A binder for this site on the DUF2087 domain-containing protein from the Terrabacteria group faced a mixed surface. Charged and polar side chains lay among nonpolar ones, across helices and a loop, and any polar group stripped of water would need a new partner. All structures and binding outcomes described here were computed, and none was measured.

Target sequence: MHDFSKLKNYLDVEGRVKQFPSKRNKGKLQKLVLEYLADKFEPGVIYTEKEVNALLNQHHTFTDPAMLRREMFENGLIHRKSDGSEYWCSYTHTNSA

Starting design, an 86-residue minibinder: SERMERKLRRLVRKYINRLMKAGSAEEAAAILERIMREMGFEISPELRKKLMKGAQRVQSLKGALSAEELAGMVFRTLAHQMRQLQ

This is the structural model for those sequences.
């Protein structure tokens, strides 16, 4: 079970990610932010890249959806076709433990 | 099935303008529930929660997607839910 309470200083009052954590402690806070963002997607649904960016933009404040998308991909939280036409999330908060 | 997907696509097209005009996630969710009922599905509490989450995404994305793009996303979301119910 993931506890997002450690993200308190990284979220604004509306629950949007306001900064991406530094790479400390093997990137544990970075991964936790990415899991928080992955939870905004419906698992198993196919999204376009535009839709992924739009969802990320609703949940962070620094307008860098490409970086967040790449980090989610490299951490195995989101998947894509090699041409980038289709994205899907395999992560669910209740199933990630 | 291909027949169910054609019917779903017609229903999404029928309701997309109402979805674009919905003023709240609750209004959008009612429209999604209506589509699912017209497809022949009962709305369990579990499905209602998933449709509310889908409606919240619809409301979030309306400023970023055209009606055609939003219809595509709604179709894919509801098709996924139908597979979960079969």

The starting design met the target through helix 3, helix 4 and the loop between them. It served as the first lead, and each variant was built on and compared with the current lead.

R57D/S60Q/H80I underperformed in silico. In helix 3, binder R57 had formed a salt bridge with target E42, and binder S60 had rested on target Q58. In helix 4, binder H80 had hydrogen-bonded to the backbone of target P43. The variant could not be placed reliably. Repulsion between the new aspartate and target E42 was plausible, but the mutations were not separated.

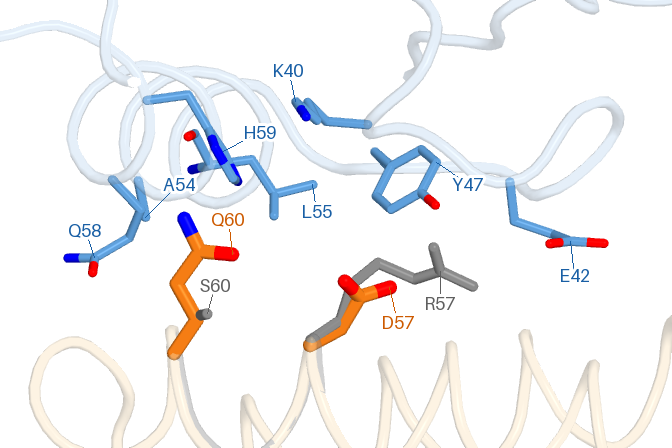
R57D and S60Q overlaid on the lead's pose near target E42, L55 and Q58, with old side chains gray, new ones orange and target residues blue. The close-ups each come from a single predicted structure, whose polar contacts are dashed; the text counts only contacts that most of the models share.

With A64Y, in helix 3, computed binding went down. The alanine had only grazed target K50 and A54, and no dependable pose emerged with tyrosine. There may have been too little room for a ring.

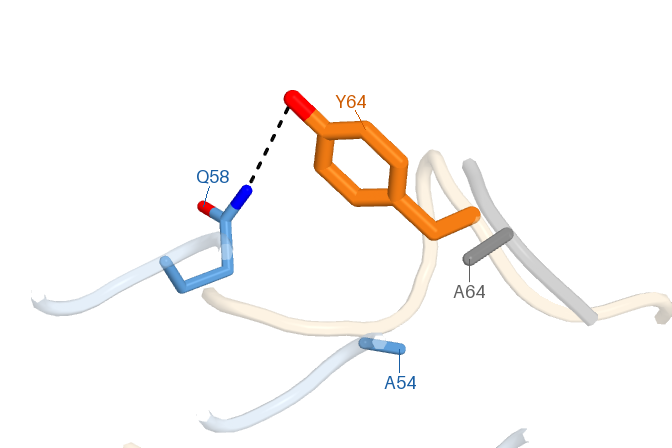
A64Y beside target A54 and Q58.

M73K, in helix 4, lowered computed binding. The methionine had lain against target E51. Lysine might have paired with that acid, yet the binding geometry became uncertain, suggesting that nonpolar packing mattered more here than an opposite charge.

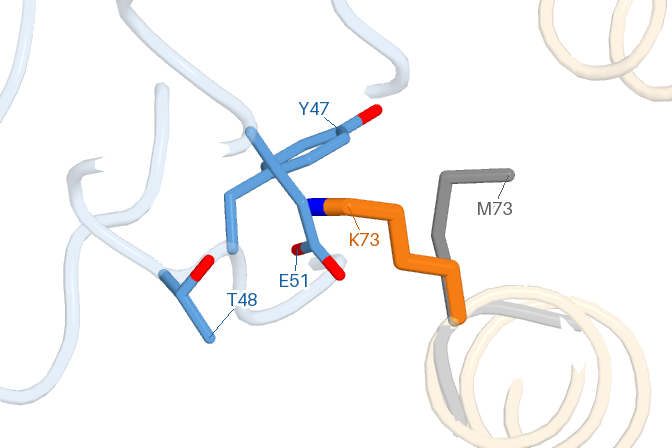
M73K overlaid on the lead's pose near target Y47, T48 and E51.

M73Y outperformed the lead in silico by a wide margin. Tyrosine kept the contact with target E51 and also reached target Y47, while binder L61 gained packing against target E51. The broad, rigid ring probably covered this patch better than a flexible chain. This variant became the current lead.

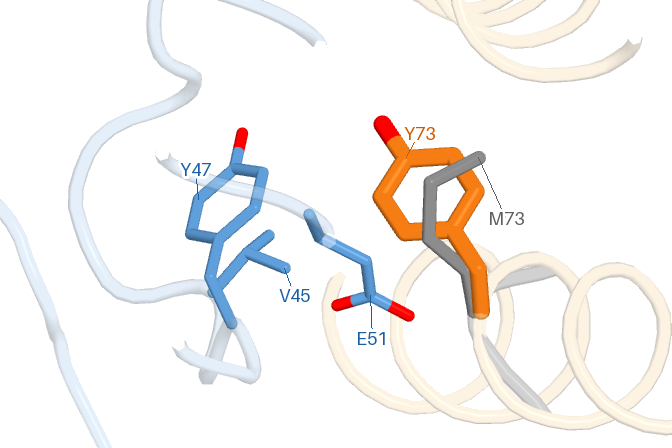
M73Y with target V45, Y47 and E51.

A64D sent computed binding sharply down. In the current lead, binder A64 made a backbone hydrogen bond to target K50; aspartate lost it and sat against target A54. A carboxylate is costly to bury beside a methyl group, and both replacements tried so far suggested a need for something small.

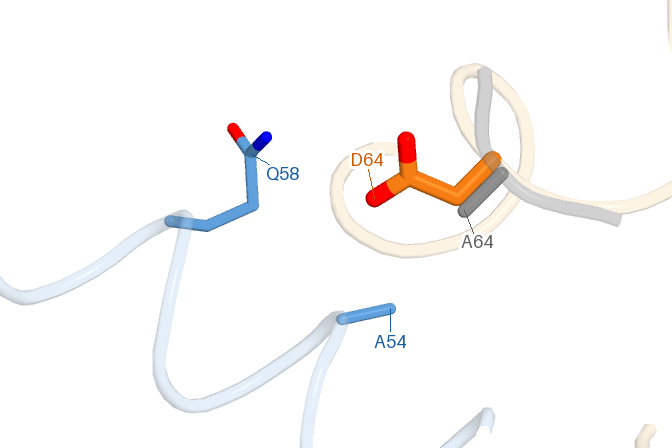
A64D beside target A54 and Q58.

R57Q/Y73S/R76L underperformed badly in silico. Binder R76, in helix 4, had formed a salt bridge with target E51 and a hydrogen bond to the backbone of target I46. Leucine could supply neither, and the variant also gave up the ring at binder position 73 and the charge facing target E42. No trustworthy pose remained, and the loss could not be apportioned.

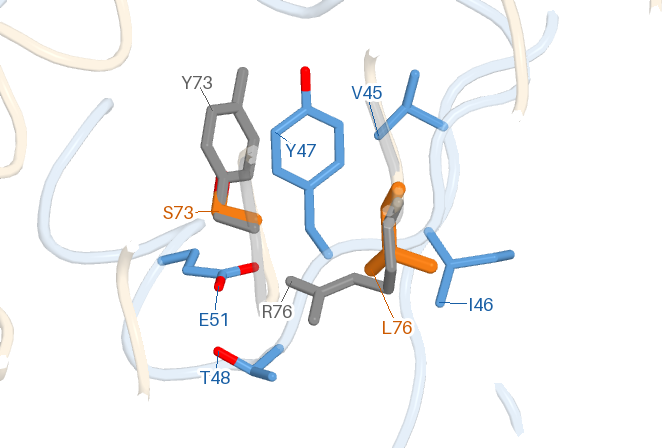
R76L and Y73S overlaid on the lead's pose near target I46, Y47 and E51.

For L61P/A64V/Y73I, computed binding fell steeply. Binder L61 had nestled against target E51, A54 and L55, but the variant's placement was unresolved. Proline, lacking a backbone NH, may have distorted helix 3, although crowding by valine or removal of the tyrosine ring could also have contributed.

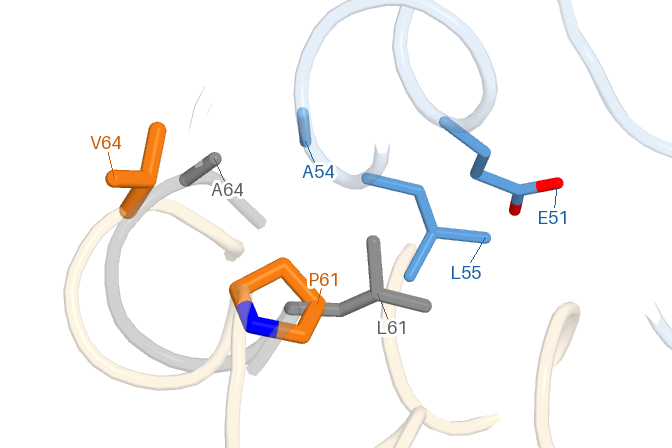
L61P and A64V overlaid on the lead's pose near target E51, A54 and L55.

L65A, in the binder's connecting loop, caused a large drop in computed binding. The leucine had leaned on target K50 and E51, and with alanine the complex was no longer modelled reliably. Lysine and glutamate carry their charges on hydrocarbon stems, which leucine can cover and alanine was probably too short to reach.

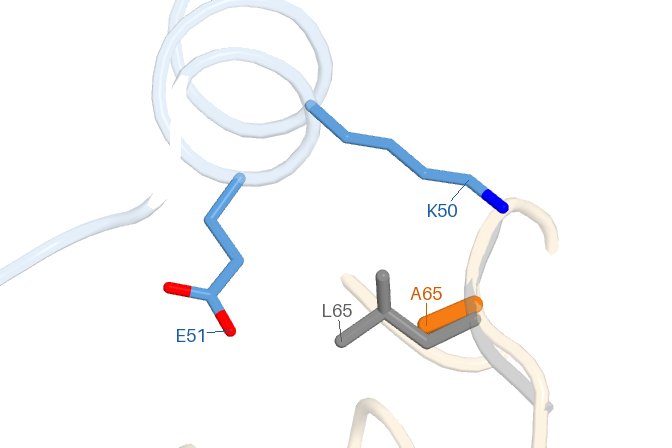
L65A overlaid on the lead's pose near target K50 and E51.

With S60V, computed binding went up markedly. Serine had contacted target Q58, whereas valine engaged target L55 as well. Exchanging a hydroxyl for a branched hydrocarbon likely extended the hydrophobic patch, outweighing the loss of the backbone hydrogen bond between binder A64 and target K50. The current lead now carried S60V/M73Y.

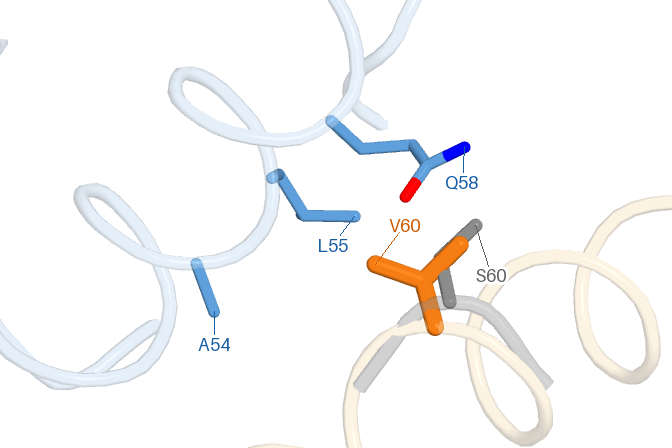
S60V with target A54, L55 and Q58.

G63K, in helix 3, left computed binding about level. Glycine had made no lasting contact, and lysine merely brushed target Q58, while binder E69 lost its packing against target K50. The position seemed peripheral, and the lead was retained.

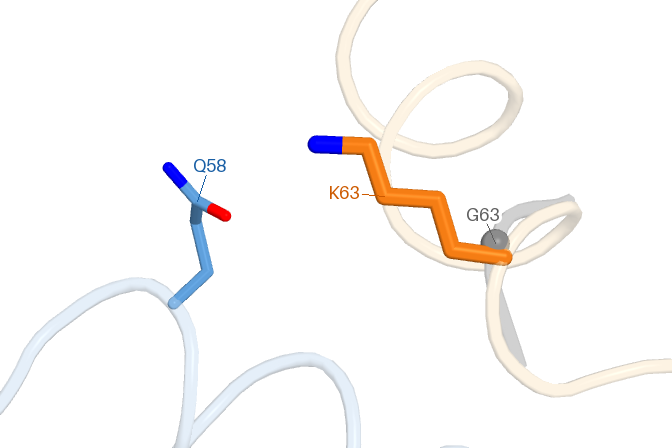
G63K beside target Q58.

R76W strongly underperformed in silico. Arginine had linked the backbone of target I46 with the carboxylate of target E51, and the tryptophan variant found no well-defined pose. A guanidinium group offers a positive charge and several hydrogen-bond donors, which a bulky, neutral indole apparently could not replace.

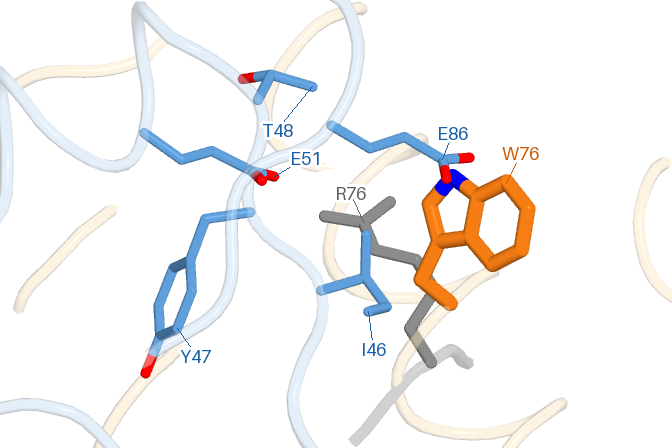
R76W among target I46, Y47, T48 and E51.

Computed binding went far down with R57E/L61H/H80D. Judged from the lead, since the variant's own pose was uncertain, it set an acid opposite target E42, put a polar ring by target L55, and removed the histidine lying along target P43, G44 and V45. Any of these could have hurt on this acidic face.

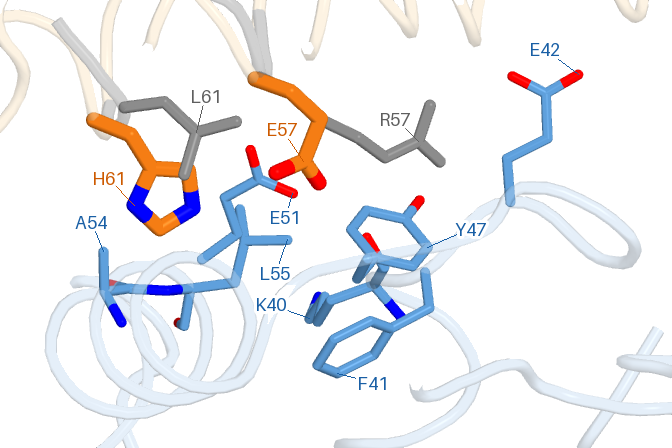
R57E and L61H overlaid on the lead's pose near target E42, E51 and L55.

V60I/G63K/T77M outperformed the current lead in silico. Binder I60 kept valine's partners, target L55 and Q58, and binder K63 skimmed target Q58. In helix 4, binder M77 lightly touched target V45, as threonine had, and also target E42. Binder R57 lost its salt bridge to target E42. Fuller packing or better helix formers may have helped, but the contacts did not clearly explain the gain. All three mutations were carried forward.

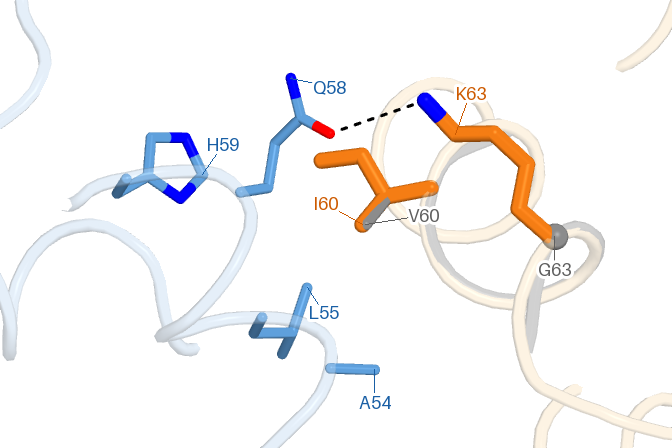
V60I and G63K with target A54, L55, Q58 and H59.

K53R, in helix 3, made no appreciable difference to computed binding. Neither side chain held a persistent contact with the target, and the charge was conserved. The lead kept its lysine.

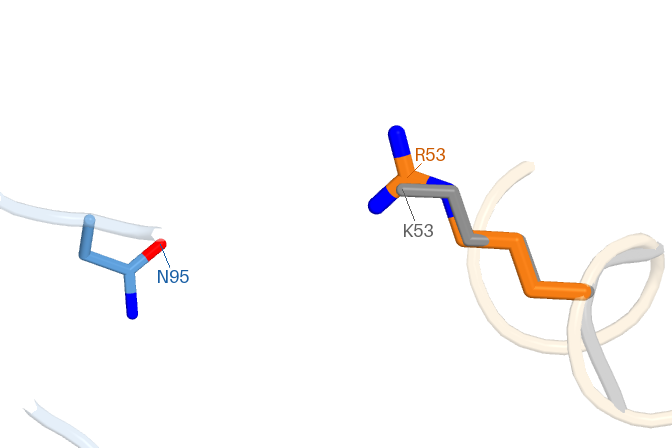
K53R with target N95.

R57I roughly matched the current lead in silico. Isoleucine stayed against target L55 but gave up arginine's contact with target E42 and its hydrogen bond to the backbone of target K40. Binder L61 also lost contact with target L55. Meanwhile, binder K53 gained hydrogen bonds to the backbone of target D39 and F41, which may have compensated. The mutation was not adopted.

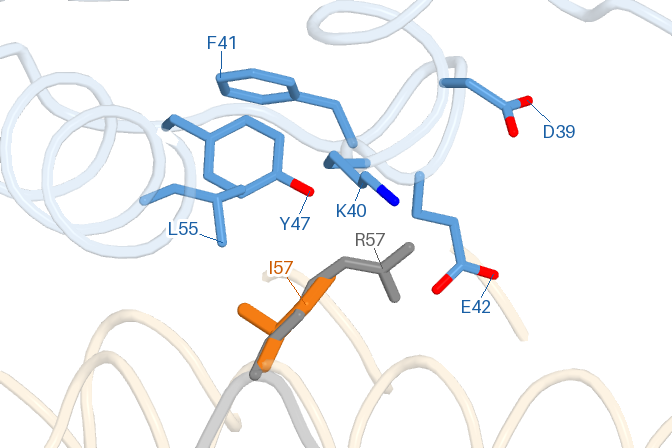
R57I with target D39, K40, F41, E42 and L55.

I60Q/L61Y/R76Y reduced computed binding greatly. It replaced the aliphatic pair covering target L55 with a polar amide and a bulky ring, and removed the arginine paired with target E51. With several changes and no credible pose, no single cause could be assigned.

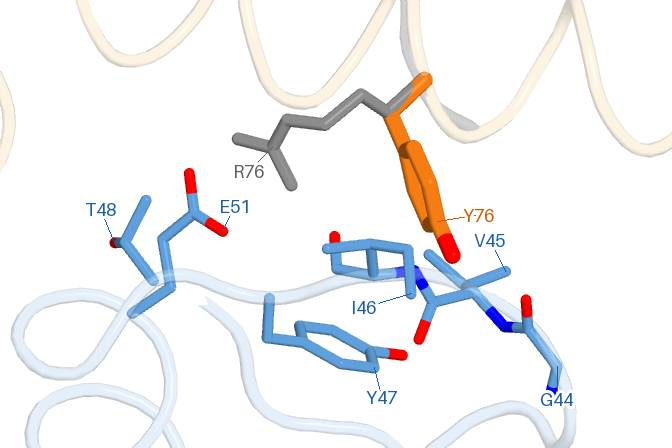
R76Y, from the combined variant, overlaid on the lead's pose near target I46, Y47 and E51.

R76Y alone underperformed heavily in silico. The variant could not be positioned with confidence, and neutral tyrosine could not reproduce the salt bridge to target E51. As with leucine and tryptophan, the likely problem was losing a side chain that served both that acid and the backbone of target I46.

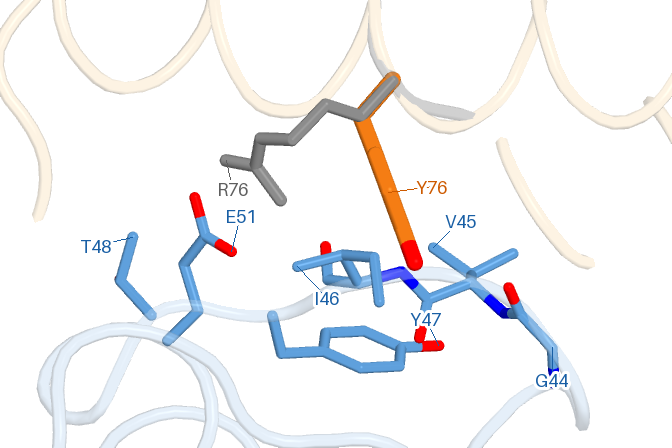
R76Y overlaid on the lead's pose near target I46, T48 and E51.

The best design overall was therefore S60I/G63K/M73Y/T77M relative to the start. Its computed binding was far higher, and its interface was predicted with confidence.

Final sequence: SERMERKLRRLVRKYINRLMKAGSAEEAAAILERIMREMGFEISPELRKKLMKGAQRVQILKKALSAEELAGYVFRMLAHQMRQLQ

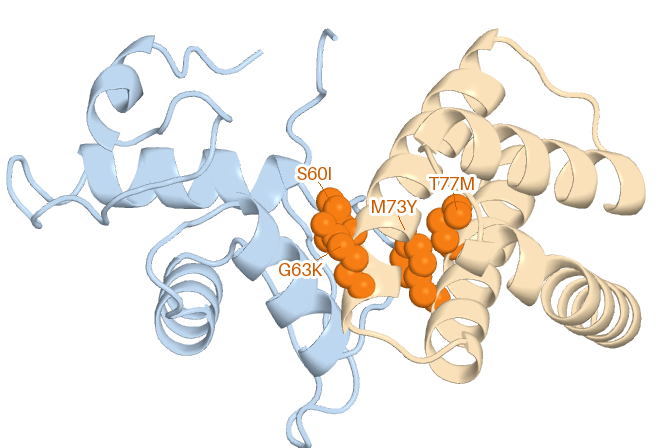
The final complex, with the target pale blue, the binder pale orange and the side chains changed from the start as orange spheres.

Taken together, the predictions favored nonpolar packing supported by well-placed polar groups. Single mutations gave the clearest evidence: the binder did best with tyrosine at 73 against target Y47 and E51, arginine at 76 joining target E51 to the I46 backbone, leucine at 65 over target K50 and E51, and a branched aliphatic residue at 60 against target L55 and Q58.

Binder L61, against target E51 and L55, and binder H80, along the target loop, were changed only in combinations, so their individual importance was less certain. Binder E69 and Q81 made polar contacts with target K50 and E42, respectively, but were never varied. Binder position 57 accepted arginine or isoleucine, and positions 53 and 63 tolerated the basic residues tried.

On the binder, the predictions argued against enlarging A64, shortening L65, putting lysine at 73 or exchanging R76 for an aromatic residue. More tentatively, they disfavored proline in helix 3 and new acids near target E42.